# Shaping a minibinder against the ribonuclease P protein

The target is the protein component of bacterial ribonuclease P, the enzyme that trims the 5′ ends of precursor tRNAs. The site is rich in arginine and spans an N-terminal segment, a nearby loop and one face of a long helix.

Target sequence: MKLSRLRGRKICDRVQHKGAVWKGATFVIRWLPGPPHHPAADPQERAVYAGTLASSKLHKSAVKRNRMRRRCREALRTELRLLQDISTMQLLLFPRSRSLTCDFADIQADVRRFLSVVSHGSKK

The starting design is an 84-residue minibinder that meets this site with its first two helices.

Starting sequence: SDEEEEDRLENLFDEVDDKLEELDDAIEAKEKAGEDISEYRAEYRRLYHMPDDVMESEESPEEKMKILSVILEGIISVIEILLS

Here is the predicted structure of the unmutated complex.
Amino acid sequence: MKLSRLRGRKICDRVQHKGAVWKGATFVIRWLPGPPHHPAADPQERAVYAGTLASSKLHKSAVKRNRMRRRCREALRTELRLLQDISTMQLLLFPRSRSLTCDFADIQADVRRFLSVVSHGSKK
Amino acid sequence: SDEEEEDRLENLFDEVDDKLEELDDAIEAKEKAGEDISEYRAEYRRLYHMPDDVMESEESPEEKMKILSVILEGIISVIEILLS
């Protein structure tokens, strides 16, 4: 399954305010089914459109915030590469502080739990 | 270090994304002003997935950064032309 960056302030705002919430030990996700409403997004391409957001409230250090964002995005990429049957979706991932120092496998486990919920069928 | 190299790659990817958003904003502003932006919209569509495709590739981090730098320079050039 292809991983693409979720882009656009209005698109990200919609996901952040309207998206269904999923909470894990290492991150939180807000997500919507389907592709972003952006004219450049190819509607025939199946992809997960993902952004990662880490505010200064999570950690004051930009280096540490970027590490958490990078670790979570990489966990998402590695797990999506194993799957072909995930429906196109938009998501924003919000790392929790544990994602900085936990085992990478713990982040991957949270991704698998999220994808299991989503792939088991559409939530109402 | 490997961690520092990965940080540089992610920072560059973020910078490319920021410039793509600036280009989209500039195109929207010109469109609202009634200008013909069809050429710029087509260029934006070509550029939209390129950074993602680079990150999904099996290239080394160093090669990915070289490609992303070229993409970034291209986006900046289009913004400058559009705003001139």

All structures and outcomes here are computed rather than measured, so read every change in binding as a prediction. Each mutant carries substitutions in the binder and is compared with the parent, the best design so far.

## Along the target's N-terminal segment

The first mutant has D to Q at positions 7 and 25 and E to A at position 28, and it is predicted to bind far less avidly than the parent. These first-helix acids form salt bridges with target R70, R9 and K10, respectively, which neutral side chains cannot do. Lost charge pairing is a plausible cause, but the mutant cannot be placed reliably on the target, so its contacts are unknown. The parent stays.

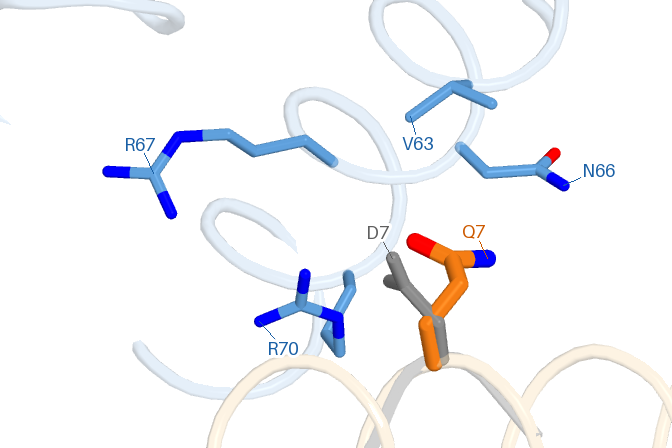
D to Q at position 7, overlaid on the parent's pose near target N66, R67 and R70, with the old side chain gray, the new one orange and target residues blue. These views use one predicted model apiece and draw its polar contacts as dashes; some don't hold up in repeat predictions, and the text doesn't count them.

With L to F at position 20 and Y to L at position 48, the binder is expected to associate less readily, and neither substitution is kept. Both original residues rest against target R7, and binder Y48, on the second helix, also lies against target H38, A40 and A41. Leucine may be a poor replacement for that broad ring, or phenylalanine may crowd its neighbors. The mutant's pose is too uncertain to decide.

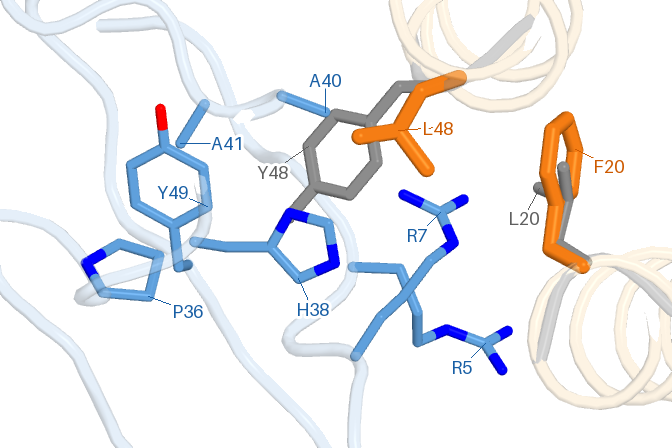
Y to L at position 48 and L to F at position 20, overlaid on the parent's pose near target R7, H38 and A40.

After E to V at position 21 and D to T at position 25, predicted binding goes down, so the parent stands. Both acids pair with target R9, and binder E21 also hydrogen-bonds to its backbone. No dependable pose emerges, but the replacements are uncharged and β-branched, which could cost both electrostatic attraction and helix stability.

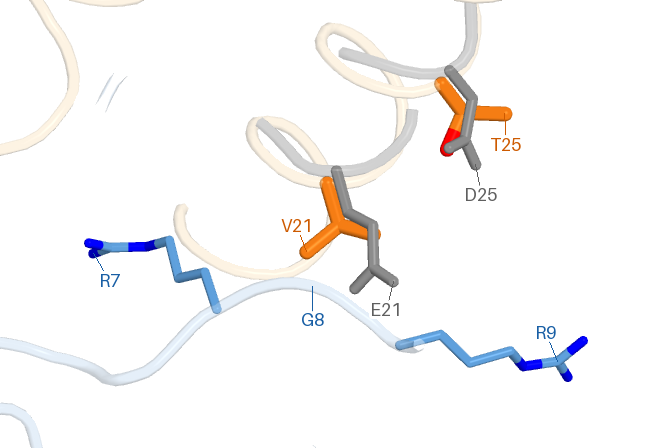
E to V at position 21 and D to T at position 25, beside target R7, G8 and R9.

Swapping D to N at position 17 and Y to R at position 48 leaves a much weaker predicted binder, which is discarded. In the parent, D17 forms salt bridges with target R5 and R7. Asparagine keeps the shape without the charge, while the new arginine would bring positive charge near target R7. Either could hurt, though the mutant's placement is unresolved.

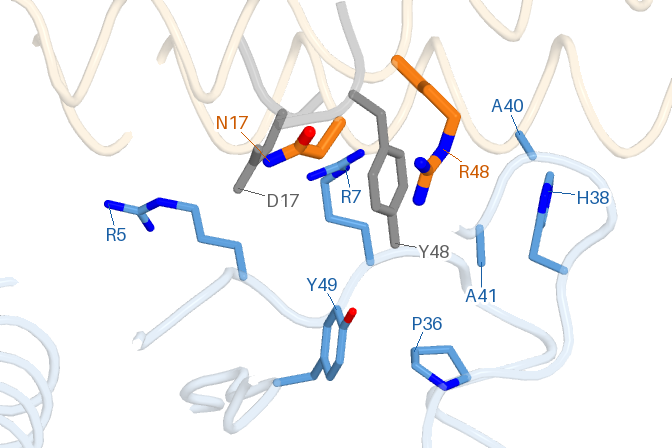
Y to R at position 48 and D to N at position 17, with target R5, R7, H38 and A40.

Under D to W at position 17 and H to N at position 49, modelled binding is far worse, and the parent is retained. Tryptophan puts a bulky, neutral ring where an acid pairs with arginines, and asparagine may lose the packing of binder H49 against target Y49. Without a trustworthy pose, both explanations remain inferences.

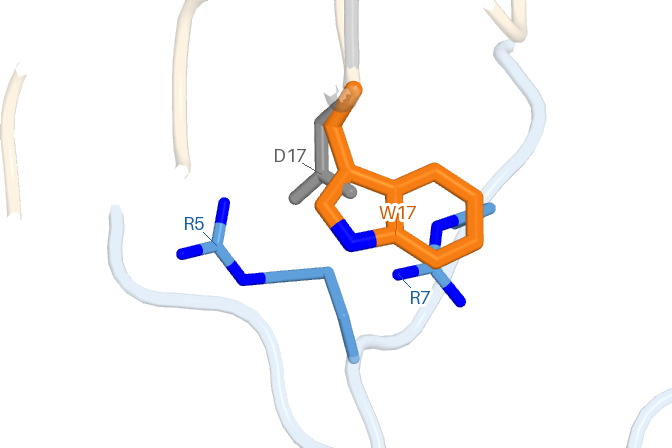
D to W at position 17, overlaid on the parent's pose beside target R5 and R7.

Set against the parent, the mutant with L to M at position 20 and Y to K at position 48 is far inferior in predicted binding and is dropped. Its contacts cannot be assigned. Methionine is a fairly conservative replacement, so suspicion falls on lysine, which trades an aromatic surface for a positive charge near target R7.

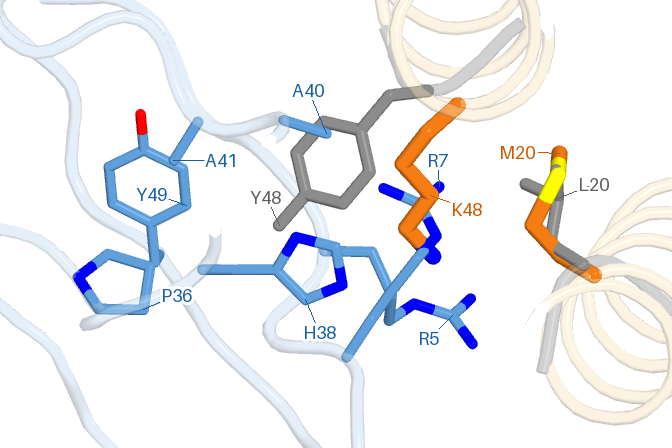
Y to K at position 48 and L to M at position 20, overlaid on the parent's pose near target R7, H38 and A40.

## The target's loop and neighboring arginines

The binder with E to Y at position 28, Y to F at position 44 and R to Q at position 45 is expected to bind less avidly, so the parent stays. Binder E28 pairs with target K10, while binder Y44 lies against target H38 and A40, and binder R45 against that same alanine. The mutant has no reliable pose, and the loss cannot be traced to any one substitution.

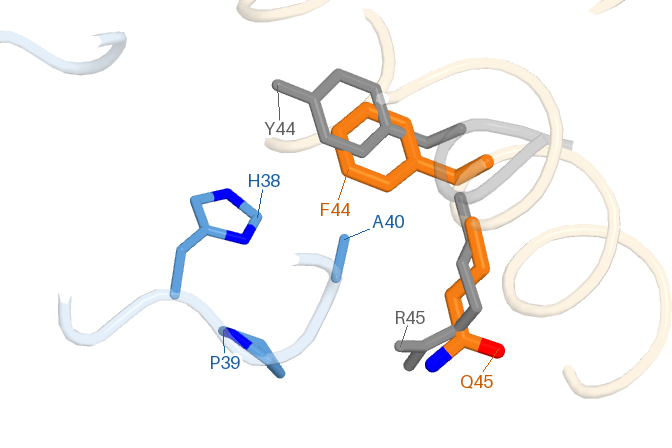
Y to F at position 44 and R to Q at position 45, beside target H38, P39 and A40.

With D to R at position 14 and E to R at position 21, the binder is predicted to associate less readily and is set aside. Binder D14 normally pairs with target R5 and R69, and binder E21 with target R9. Reversing both charges probably turns attraction into repulsion, although the resulting geometry is uncertain.

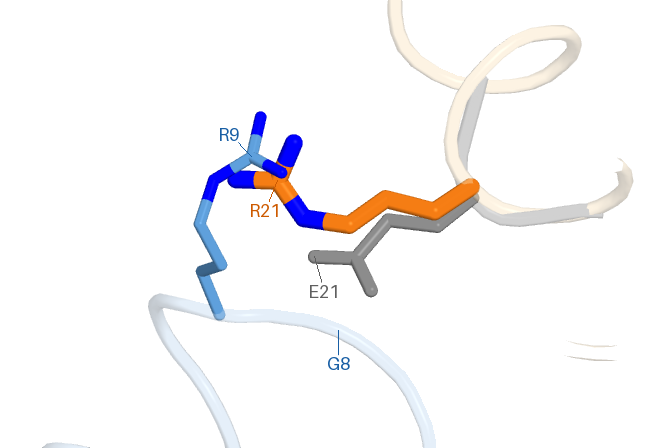
E to R at position 21, overlaid on the parent's pose near target G8 and R9.

After F to Y at position 13, D to E at position 52 and D to Q at position 53, predicted binding stays about level, and the parent is kept. Binder Y13 still packs against target R5 and adds a hydrogen bond to target R7. Binder E52 only grazes target S4, R5 and R7, which the shorter aspartate engages closely, and binder Q53 loses the salt bridge to target K2. The pose shifts too, so gains and losses may cancel.

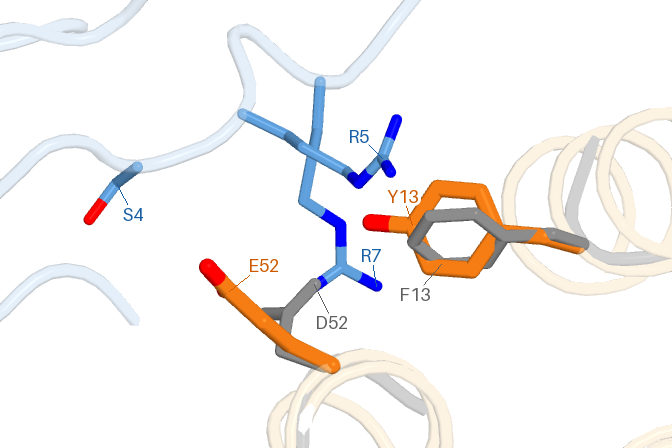
D to E at position 52 and F to Y at position 13 near target S4, R5 and R7, with the parent overlaid on the mutant's pose.

Swapping D to R at position 17, D to Y at position 53 and M to Y at position 55 is expected to leave a much weaker binder, and none is carried forward. No pose is convincing. Binder M55 only brushes target R77, and the previous mutant tolerates losing the acid at position 53, so the likeliest culprit is the new arginine facing target R5 and R7.

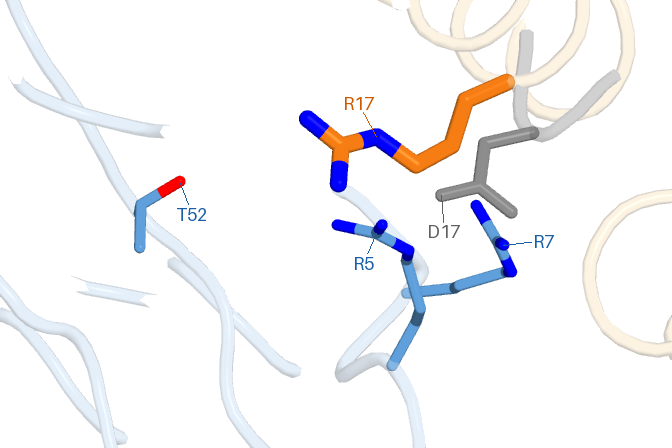
D to R at position 17, with target R5, R7 and T52.

Under D to E at position 25 and E to Q at position 31, computed binding is essentially unaffected, and the parent remains. Position 31 makes no lasting target contact in either form. Binder E25 loses the aspartate's salt bridge to target R9, which suggests that this pairing is dispensable: a contact can appear in a structure yet contribute little.

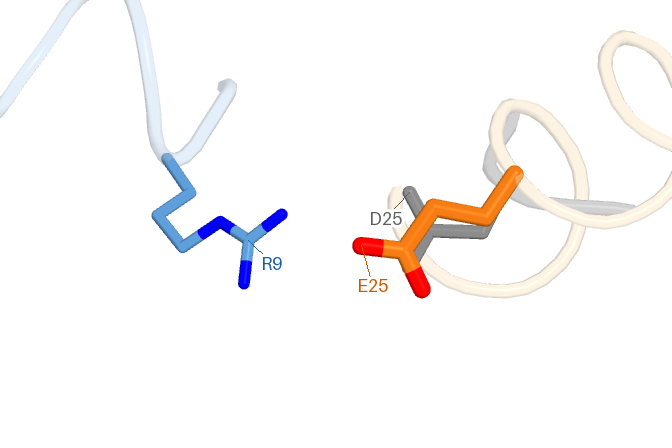
D to E at position 25, beside target R9.

Compared with the parent, the mutant with E to V at position 6 and Y to L at position 48 shows far inferior predicted binding and is rejected. Its pose is uncertain. Binder E6 only skims target R70, whereas leucine at position 48 again accompanies a loss. That points toward the missing ring, although valine's poor fit in helices may contribute.

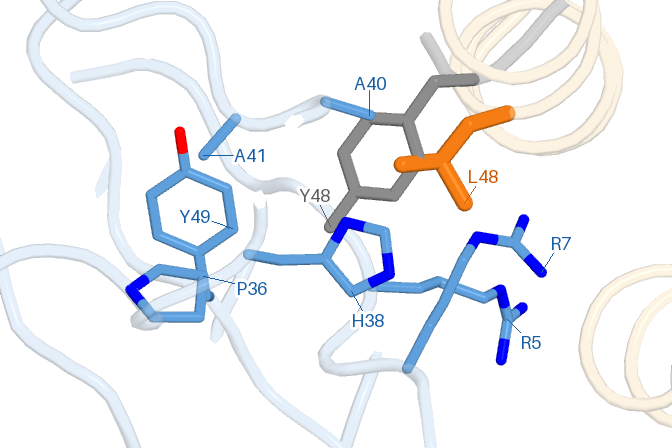
Y to L at position 48, among target R7, H38, A40 and A41.

## The target's long helix and adjoining strand

The binder with E to D at position 3, D to E at position 24 and E to K at position 56 is predicted to bind less avidly, leaving the parent in place. The first two substitutions alter the reach of acids contacting target R67 and H38, respectively. The third reverses a charge paired with target R77, making repulsion a reasonable guess in the absence of a clear pose.

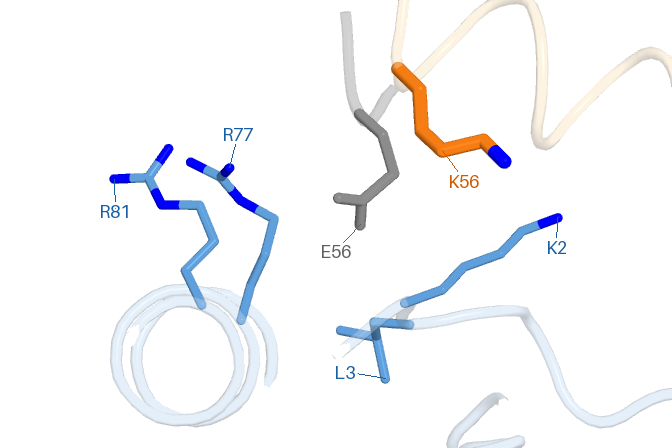
E to K at position 56, near target K2, L3, R77 and R81.

With E to H at position 6 and E to F at position 56, the binder is predicted to associate more readily, and it becomes the parent. Binder H6 just brushes target E74. Binder F56 gives up the salt bridge to target R77 but packs against target M1, K2 and R81, keeping its backbone hydrogen bond to the last. Lysine and arginine have hydrocarbon stems that can accommodate a ring, which may explain the gain. However, binder E10 also switches from target R5 to R73.

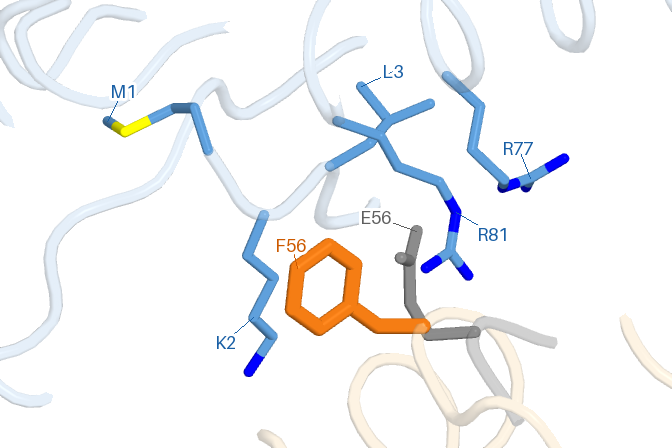
E to F at position 56, with target M1, K2, R77 and R81.

After H to L at position 6 and F to I at position 13, predicted binding falls sharply, and the mutant is dropped. Binder L6 now rests on target R70, and binder I13 still meets target R5. Elsewhere, binder D14 and H49 change partners, and binder Y48 loses touch with target A41. Isoleucine may cover the arginine less well than a ring does, but the contacts do not explain so large a loss.

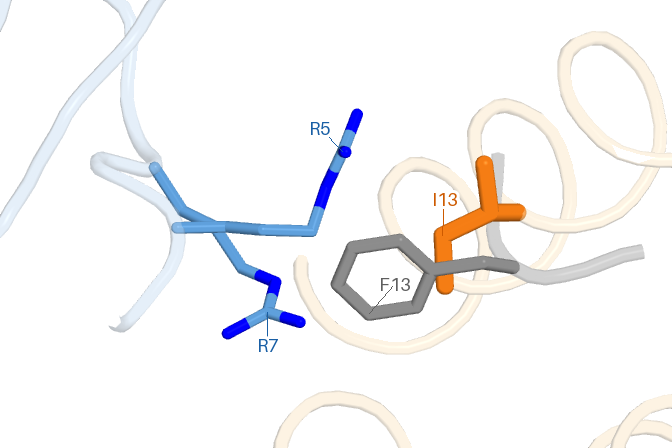
F to I at position 13, beside target R5 and R7.

Swapping H to L at position 6, D to Q at position 24 and P to D at position 51 gives a stronger predicted binder, which becomes the parent. Binder L6 again lies on target R70, while binder Q24 loses a hydrogen bond to target H38. Where proline hardly reaches target R7, binder D51 forms salt bridges with target R5 and R7. Removing proline may also steady the second helix, but the pose shifts and no substitution is isolated. Leucine at position 6 is evidently acceptable here, casting more suspicion on the preceding isoleucine.

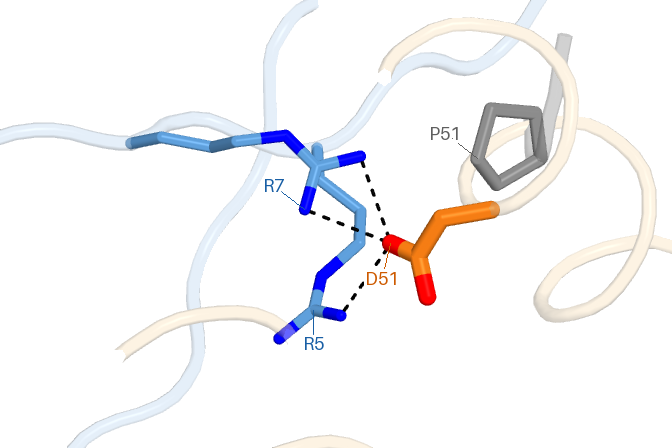
P to D at position 51, beside target R5 and R7.

Under L to V at position 6 and E to M at position 10, modelled binding is far worse, so the parent stays. Valine still touches target R70. Methionine lies against target N66, R69, R70 and R73, but cannot reproduce the glutamate's salt bridges to R69 and R73. Packing seems a poor exchange for charge here, though valine may share the blame.

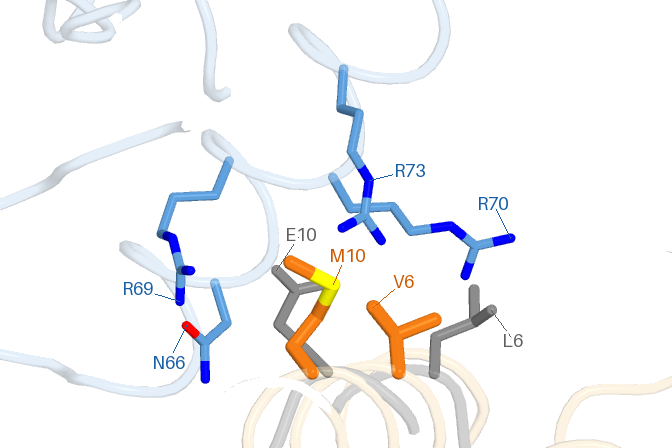
E to M at position 10 and L to V at position 6, facing target N66, R69, R70 and R73.

## Around target H38 and P39

Set against the parent, the mutant with Q to Y at position 24 and R to W at position 41 is superior in predicted binding and takes its place. Binder Q24 scarcely reaches the target loop, and binder R41 has no consistent target contact. Both new rings pack against target P39, one from each helix. Aromatic faces pair well with proline, a plausible reason for the gain, although their separate contributions are unknown.

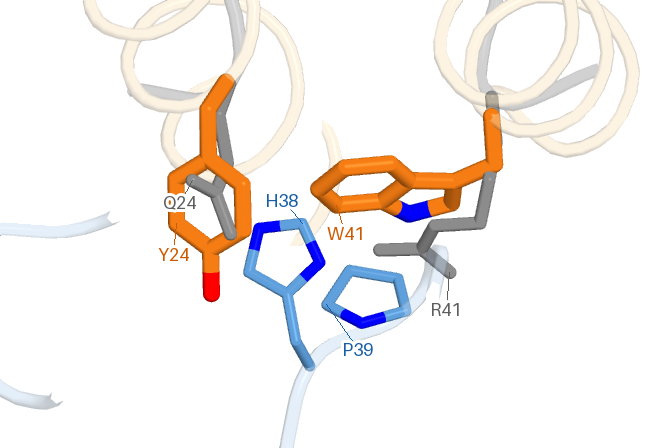
Q to Y at position 24 and R to W at position 41, with target H38 and P39.

The binder with D to N at position 7 and Y to F at position 48 is expected to bind about as avidly as the parent, which is kept. Binder N7 preserves packing against target V63 and a hydrogen bond to target N66. Binder F48 loses the hydrogen bond to the backbone of target R5, but retains its own backbone bond to target R7 and its packing against target R7, H38 and A40. The ring appears to matter more than the hydroxyl.

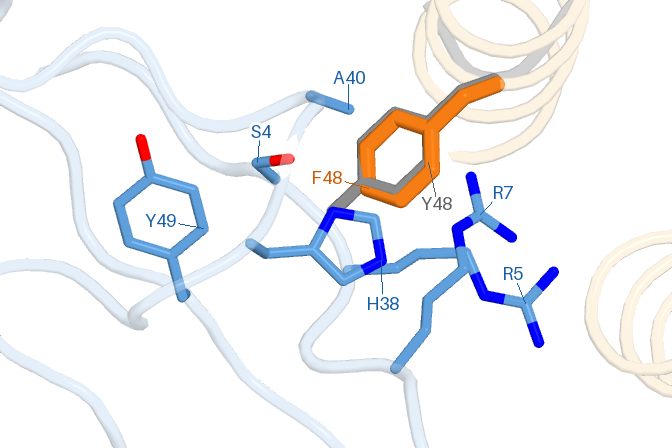
Y to F at position 48, among target R5, R7, H38 and A40.

## The whole interface

The best design overall carries E to L at position 6, D to Y at position 24, R to W at position 41, P to D at position 51 and E to F at position 56. It is predicted to bind far better than the starting design, and its interface is modelled with confidence.

Final sequence: SDEEELDRLENLFDEVDDKLEELYDAIEAKEKAGEDISEYWAEYRRLYHMDDDVMFSEESPEEKMKILSVILEGIISVIEILLS

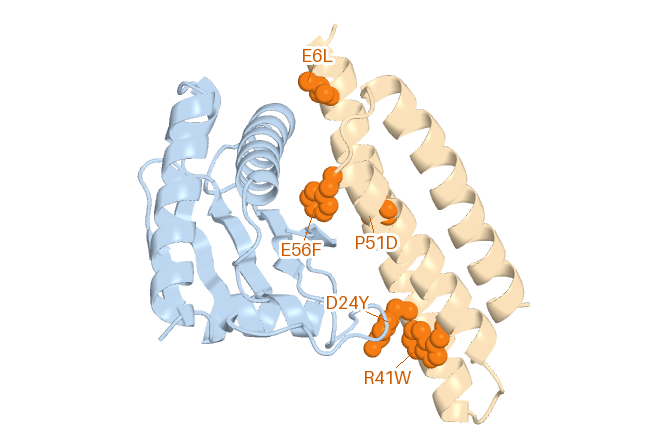
The final complex, with the target pale blue, the binder pale orange and side chains that differ from the start shown as orange spheres.

Because every mutant combines substitutions, lessons about single positions are inferences. The predictions favor acids facing the target's central arginines. Binder E10 and D14 pair with target R69, with E10 also reaching target R73. Binder D17, D51 and D52 gather around target R5 and R7. By contrast, the salt bridge from position 25 looks dispensable, as does the charge at position 7 in the final pose.

Around those acids, the predictions favor aromatic rings. Position 48 suits tyrosine or phenylalanine against target R7, H38 and A40, and rings at positions 24 and 41 cover target P39. Binder F56 ends up against target L3, S4, R5, R73 and R77, and position 13 also seems best left aromatic.

The predictions argue against positive charge at binder positions 14, 17, 21, 48 and 56, against removing the acids at positions 10 and 17, and against nonaromatic replacements at positions 13 and 48.